Mutating a minibinder against a Lactobacillaceae flavodoxin-like domain-containing protein

The surface covered by this 79-residue minibinder consisted mostly of loops, along with some helical residues, and mixed charged side chains with aromatics and methionines. It belonged to a flavodoxin-like domain-containing protein from Lactobacillaceae, of which the sequence here may be a single domain.

Target sequence: MAKVLIATYSRSGRTQGVAEELAQLIDADMYKIEVAPDTFDRDMYKTDEIATEQIKNNQYPKLVSEIPNVDQYDLILVGSPVWRGAPATPVHTFLEQIQNFPGKVASFYTDAGMADGYEDTFKEWAGKLNVLPAHEGSNDLAAWIKRLN

Starting binder: MTEEEVIRVLLEKAGVKADEEAVRRIFSRMSPEDQRKALRILREASDEELKERIKASGGKEVMVPLGEDHYTLLPLEPQ

Predicted starting complex, target first:
């Protein structure tokens, strides 16, 4: 494994915390997947409605953070909370914008017991990307990274 | 058992029957901290607020927000 990017969407900091643990284990650049401040609501019920509508209409939010030139990386680790068994919707926009990346991607995610379907949906959203097995939570991160090599 | 208390709370406060097998499976994957937080949130919600949220879901589930991007969904038996 030569060069790694850790790209993370996190509002609460829970997923960002896992990203920071990964950065202690592997030399990686960090990128925050960010959307405009009014894209979602502090009320999780409203955020759920917004995200559901985005998916239904195939209209995913634009990123406000400039994606680095991915050609310099061999591996991109993509972090997300789990929203209804899927990644958060900004992750879809990120994956769309890196479709020409020839390297490998792997997702890590944080959830509250309802992650069924996450890995399949991530792979679907990843399209042509070369997807490696995902990882849930912060346990055994070193073993996961080792398996990705 | 925290999941058994959750099942009971939903029946008592909102008159809905949880999908017990699904809720037990969900809770088995949750951290103990998230389990306790979910129970606390359900206990502290007003009965009317809880009923309104269930109605908005079409009677299929109860969302329990655990943070700004962190939540669980508890499935219900068909009503």
């Amino acid at each position: 494994m030569a060069k790694v990017l850790i790209a993370t969407y996190s509002r609460s900091g829970r997923t960002q915390g896992v990203a920071e643990e990964l950065a202690q284990l592997i030399d990686a650049d960090m990128y925050k997947i960010e959307v405009a401040p009014d894209t979602f609501d502090r009320d999780m019920y409203k955020t759920d409605e917004i995200a559901t509508e985005q998916i239904k209409n195939n209209q995913y939010p634009k990123l406000v953070s400039e994606i680095p030139n991915v050609d310099q990386y061999d591996l991109i680790l993509v972090g997300s909370p789990v929203w209804r068994g899927a990644p958060a919707t900004p992750v879809h926009t990120f994956l769309e914008q890196i479709q020409n990346f020839p390297g490998k991607v792997a997702s890590f995610y944080t959830d509250a017991g309802m992650a069924d379907g996450y890995e399949d949906t991530f792979k679907e959203w990843a399209g042509k990307l070369n997807v490696l097995p995902a990882h849930e939570g912060s346990n055994d991160l070193a073993a996961w990274i080792k398996r990705l090599n | 058992m925290t999941e058994e208390e959750v099942i009971r709370v939903l029946l008592e406060k909102a008159g809905v029957k949880a999908d017990e097998e699904a809720v037990r499976r969900i809770f088995s994957r949750m951290s103990p901290e998230d389990q306790r937080k979910a129970l606390r949130i359900l206990r502290e919600a007003s009965d009317e607020e809880l009923k309104e949220r269930i109605k908005a879901s079409g009677g299929k589930e109860v969302m329990v927000p655990l943070g700004e991007d962190h939540y669980t969904l508890l499935p219900l038996e068909p009503q």

All structures and binding changes below are computational predictions rather than observations. Each step made one mutation in the binder and was compared with the running best, initially the starting design.

1. D to L at position 69 was computed to be strongly unfavorable. This loop aspartate had hydrogen-bonded to the backbone of target R11 and S12 and to the S12 side chain, while nestling against P81 and W83. The leucine variant could not be placed with confidence, so its contacts were unknown. Leucine is similar in size but has no polar side-chain atoms, which suggests that the hydrogen bonds mattered.

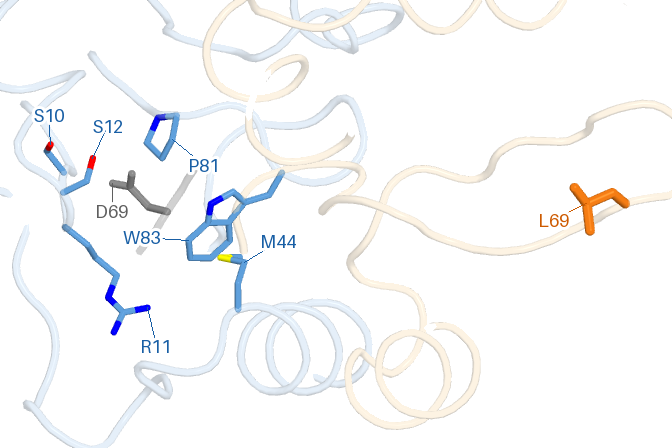
D to L at position 69, overlaid on the earlier pose near target R11, S12 and W83, with the old side chain gray, the new one orange and target residues blue. Here and below, any dashes link polar atoms that lie close in one sampled model; only those that persist from model to model count as bonds in the text.

2. P to R at position 65, in the first strand, was expected to give a weaker binder. Arginine touched target M44 and Y45 as proline had, but binder D34 lost its salt bridge to target R14, and binder E68 its backbone hydrogen bond to target R11. Proline's rigid ring may have helped hold the wider interface in place.

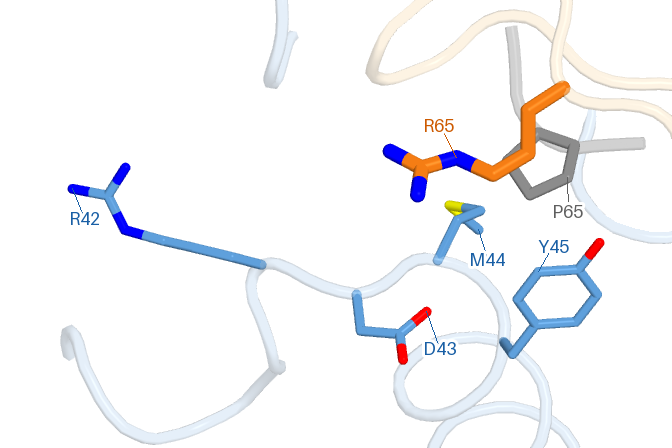
P to R at position 65, beside target M44 and Y45.

3. H to S at position 70 was computed to be about neutral and was not kept. The loop histidine had hydrogen-bonded to target R14 and rested against R14, D111 and A112, whereas serine merely touched R14. Histidine's extra contacts apparently added little at this stage.

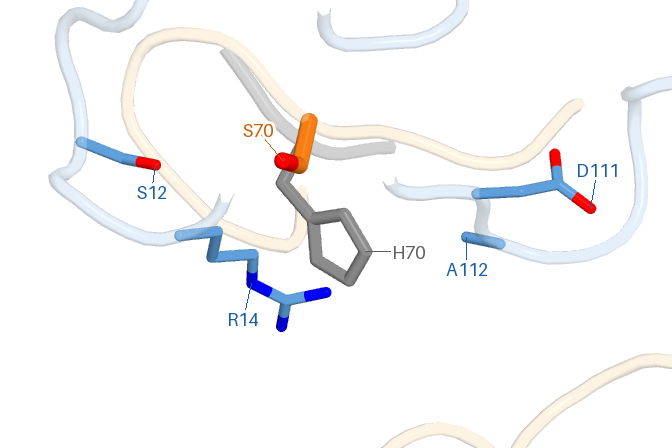
H to S at position 70, with target R14, D111 and A112.

4. With E to W at position 61, the design was expected to be a stronger binder, and it became the running best. The first-strand glutamate had formed a salt bridge with target R84, and tryptophan lay against that arginine instead. Aromatic rings pair well with arginine, although the gain may also have come from shifts elsewhere. The backbone of binder L66 gained a hydrogen bond to target R14, and binder H70 exchanged its bond to R14 for one to the backbone of target T110.

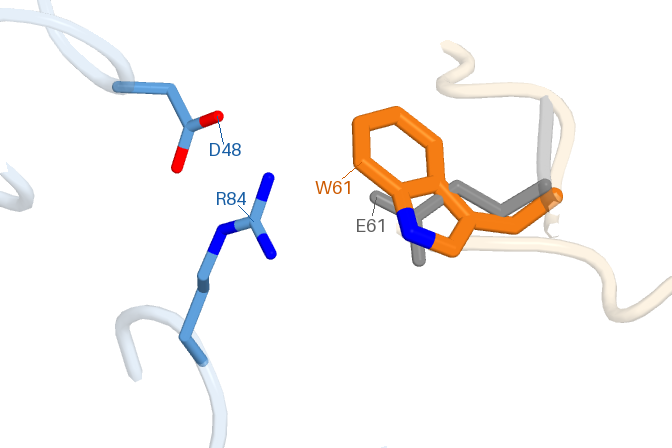
E to W at position 61, near target D48 and R84.

5. Y to P at position 71, in the second strand, was computed to be unfavorable. Tyrosine had fitted against target M44, W83 and R84, with hydrogen bonds to D48 and the R84 backbone. Proline retained only the M44 and W83 contacts. Its shorter reach and poor suitability for a strand could both have contributed.

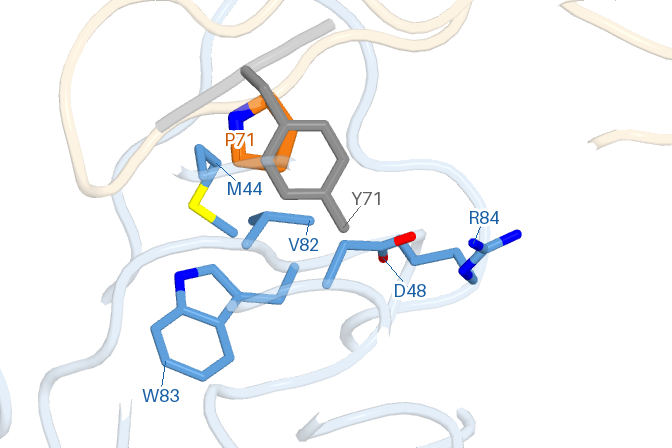
Y to P at position 71, among target M44, D48, W83 and R84.

6. A much weaker binder was expected from P to F at position 65. Proline had touched both M44 and Y45 of the target, but phenylalanine met only M44, and binder H70 lost its bond to the backbone of target T110. Taken with the arginine result, this suggested a need for proline's compact shape or backbone constraint, which hydrophobic bulk could not replace.

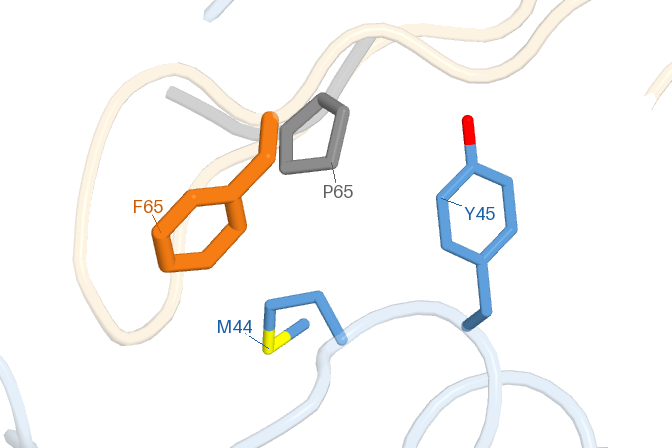
P to F at position 65, beside target M44 and Y45.

7. M to P at position 63 was computed to be highly unfavorable. This first-strand methionine had lain across target M44, Y45 and D48, and its backbone had hydrogen-bonded to Y45. No reliable bound arrangement emerged for the variant. Proline lacks both the long side chain and a backbone NH, so it plausibly disrupted the packing and the strand together.

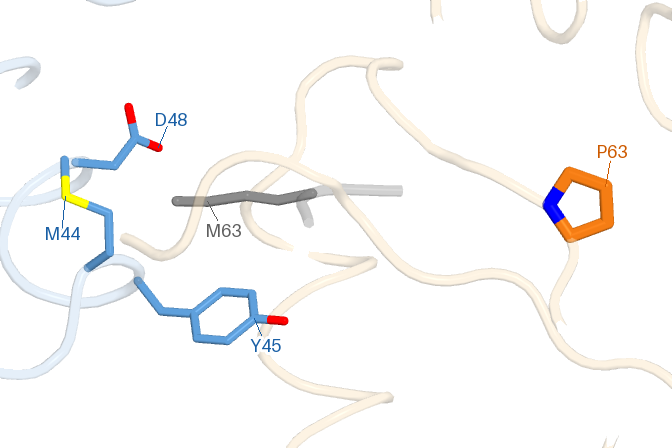
M to P at position 63, overlaid on the earlier pose with target M44, Y45 and D48.

8. R to V at position 53, in the fourth helix, was expected to make a weaker binder. Arginine had both leaned on target Y45 and hydrogen-bonded to it, and valine preserved only the nonpolar contact. Hydrogen bonds from binder D69 to target S12 and from binder T72 to the backbone of target A112 also disappeared, so the cost may have been partly indirect.

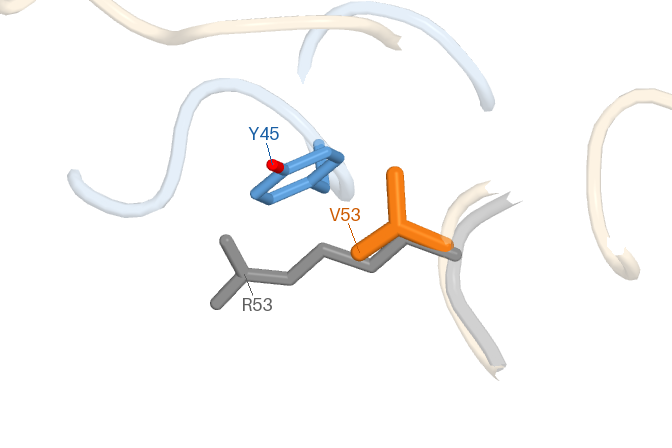
R to V at position 53, next to target Y45.

9. R to Y at position 53 was also computed to be unfavorable. The new ring only grazed target Y45, binder P65 lost touch with target M44, and binder D69 again lost its bond to the side chain of target S12. Neither replacement had arginine's flexible reach and charged tip, which seemed better suited to engaging Y45.

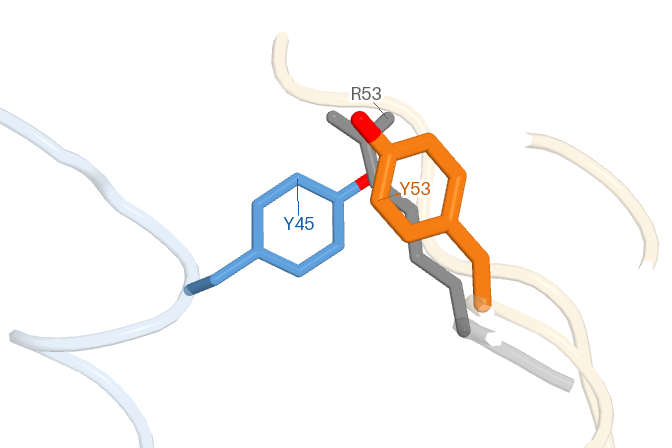
R to Y at position 53, next to target Y45.

10. After H to Y at position 70, the design was expected to be a weaker binder. By now histidine sat among target R14, P81, T110 and D111, bonding to the backbone and side chain of T110. Tyrosine bonded instead to R14 and the D111 backbone, while binder L66 and Y71 lost their hydrogen bonds to target R14 and D48, respectively. Since serine had been tolerated earlier, the larger ring probably unsettled its neighbors.

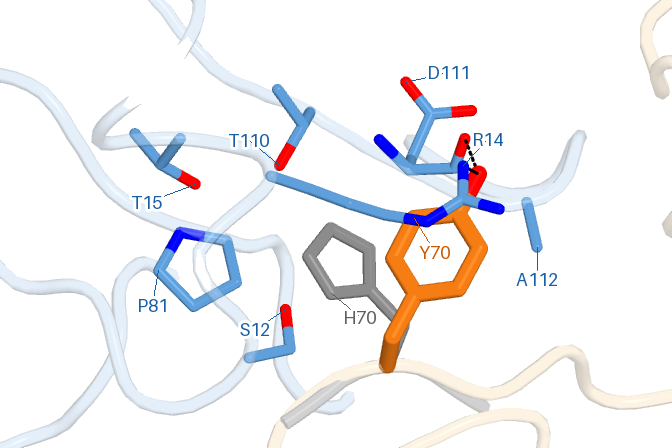
H to Y at position 70, among target R14, P81, T110 and D111.

11. Y to F at position 71 left predicted binding essentially unchanged, and tyrosine stayed. Phenylalanine gave up the hydrogen bonds to target D48 and the R84 backbone but still packed against M44, W83 and R84, as well as D48. Removing just the hydroxyl pointed to the aromatic ring as the useful part.

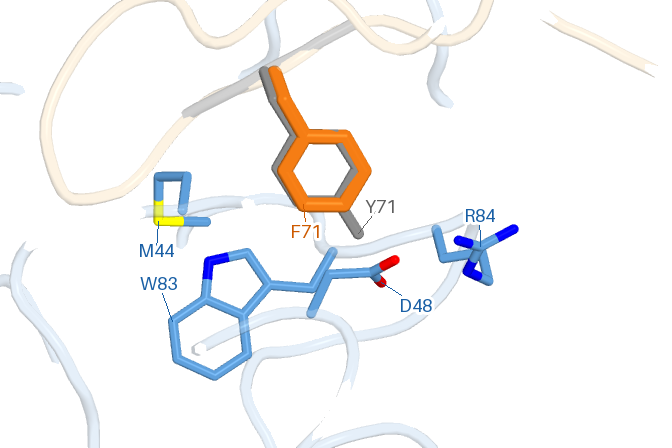
Y to F at position 71, among target M44, D48, W83 and R84.

12. E to R at position 68 was computed to be unfavorable. The loop backbone kept its hydrogen bond to target R11, and the new arginine added contact with that residue, while binder L73 lost contact with target M114. The contacts offered no clear explanation, though placing a positive charge beside R11 may have been costly.

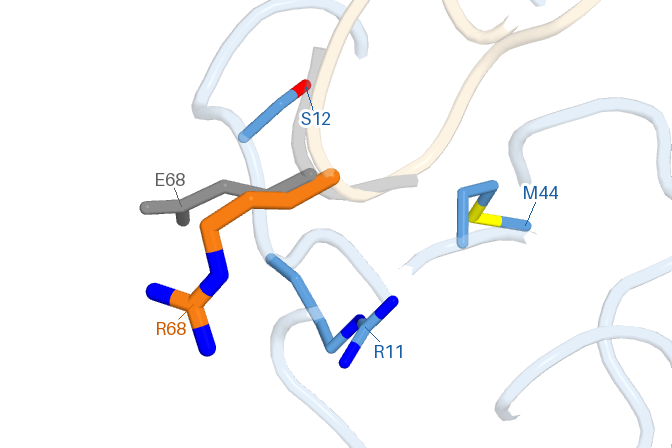
E to R at position 68, near target R11 and S12.

13. L to Y at position 73, in the second strand, was expected to produce a far weaker binder. Leucine had rested on target M114, whereas tyrosine lay against R84 and hydrogen-bonded to D48. The preceding binder loop made new contacts but lost the hydrogen bonds from L66, E68 and D69 to target R14, R11 and the S12 side chain, respectively. Accommodating the larger residue may have pulled that loop out of position.

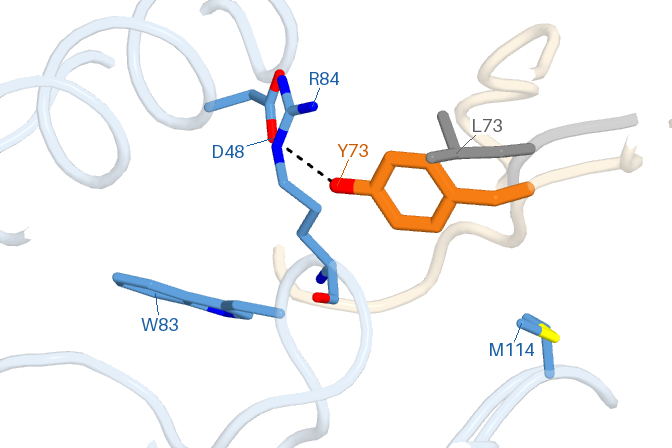
L to Y at position 73, with target D48, R84 and M114.

14. R to K at position 29, in the second helix, was computed to be roughly neutral and was not carried forward. Arginine had touched target G113 and formed salt bridges with D116 and E136, while lysine only brushed G113. Those bridges seemed to be worth little, as is common when water competes for charged groups.

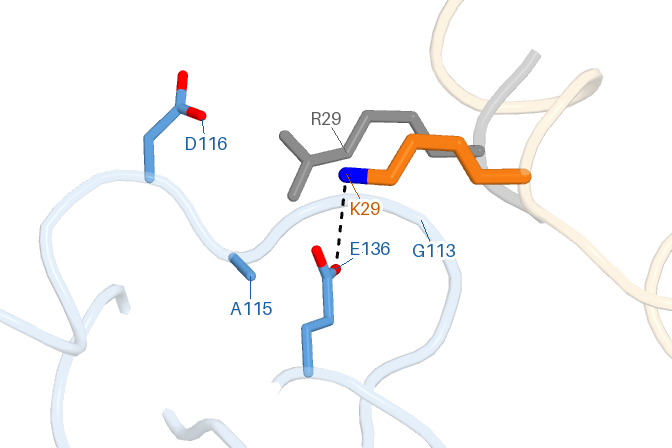
R to K at position 29, near target G113, D116 and E136.

15. S to E at position 57 was computed to be favorable, and it joined W61 in the running best. Serine, in the fourth helix, had made no lasting target contact. Glutamate formed a salt bridge with target R84, which presumably outweighed its closeness to the negatively charged target D48. Binder W61 meanwhile moved from target R84 to M114, and binder L73 lost its M114 contact.

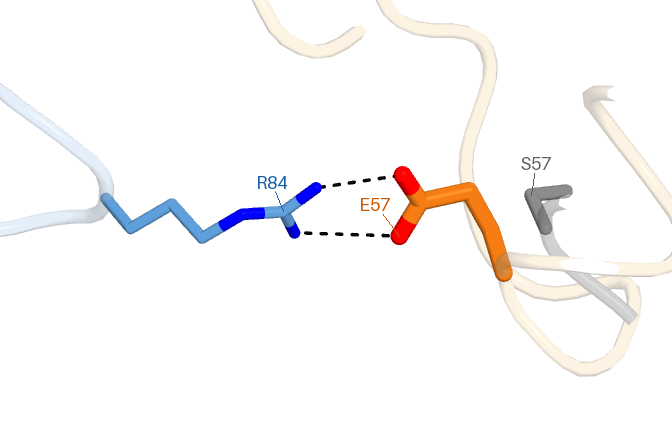
S to E at position 57, next to target R84.

16. Y to P at position 71, repeated on the new running best, was again expected to give a weaker binder. Proline touched only target M44, losing tyrosine's packing against W83 and R84 and its hydrogen bonds. Given the tolerance for phenylalanine, the missing aromatic ring or a distorted strand was the likelier cause.

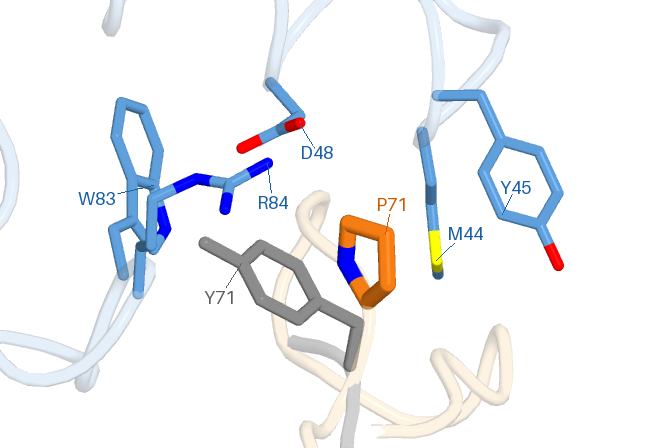
Y to P at position 71, with target M44, D48, W83 and R84.

17. E to R at position 57 was computed to be very unfavorable. The charge reversal swapped partners, giving a salt bridge with target D48 and a like charge beside target R84. Each residue thus faced both attraction and repulsion, and the large difference suggested that complementing R84 mattered more from this position.

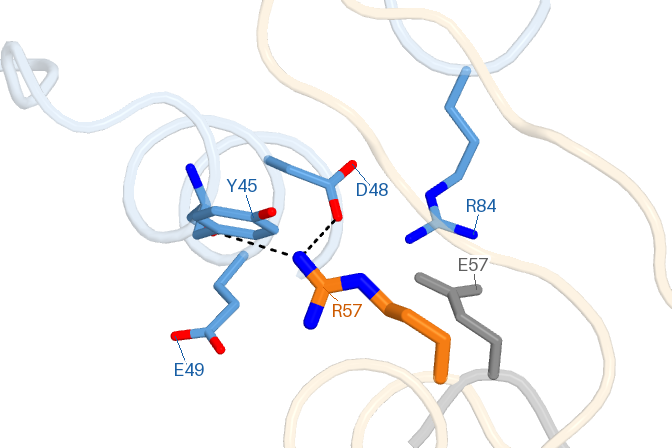
E to R at position 57, near target D48 and R84.

18. A to M at position 45 was expected to make the binder neither stronger nor weaker, so alanine remained. This loop residue had made no consistent contact, and methionine scarcely reached target Y45. Binder M63 and P65 lost contact with target M44, and binder Y71 its bond to target D48, with no evident net cost.

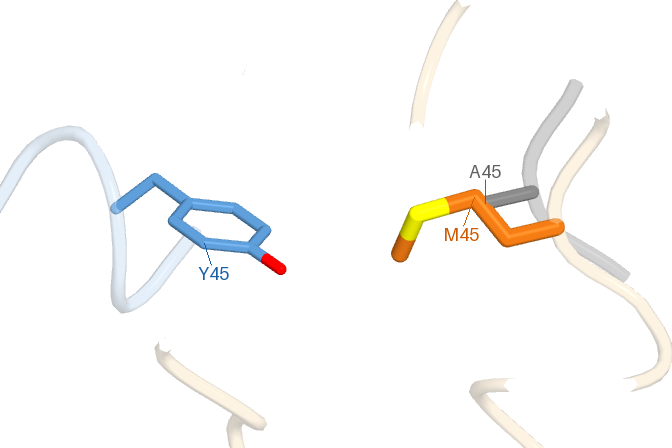
A to M at binder position 45, next to target Y45.

The best design overall carried E to W at position 61 and S to E at position 57. It had a confidently modelled interface and was expected to be a much stronger binder than the starting design.

Final binder: MTEEEVIRVLLEKAGVKADEEAVRRIFSRMSPEDQRKALRILREASDEELKERIKAEGGKWVMVPLGEDHYTLLPLEPQ

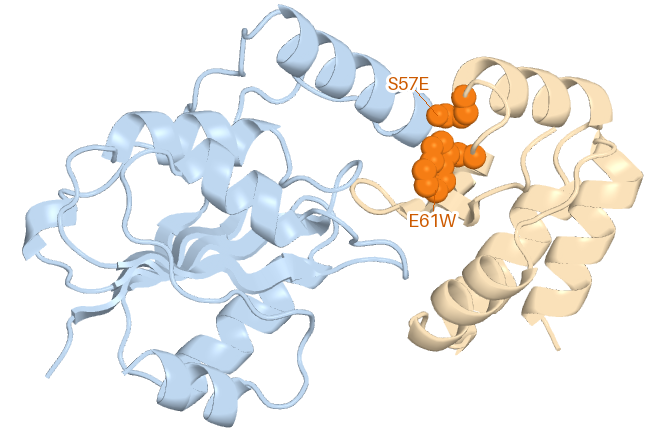
The final complex, with the target pale blue, the binder pale orange and the mutated side chains W61 and E57 as orange spheres.

Against this target, the predictions favored an interface built on two binder strands and their connecting loop. In the loop, they preferred aspartate at 69 to hydrogen-bond with target R11 and S12. In the strands, they preferred methionine at 63 and proline at 65 over target M44 and Y45, and an aromatic ring at 71, with or without a hydroxyl, against target M44, W83 and R84. Around that core, they favored tryptophan at 61 near target R84 and M114, a negative charge at 57 facing R84, and arginine at 53 to engage target Y45.

Lysine at binder position 29, methionine at 45 and serine at 70 were tolerated without benefit. The predictions argued against leucine at 69, proline at 63 or 71, large residues at 65, tyrosine at 70 or 73, valine or tyrosine at 53, and positive charge at 57 or 68, where target arginines lay close by.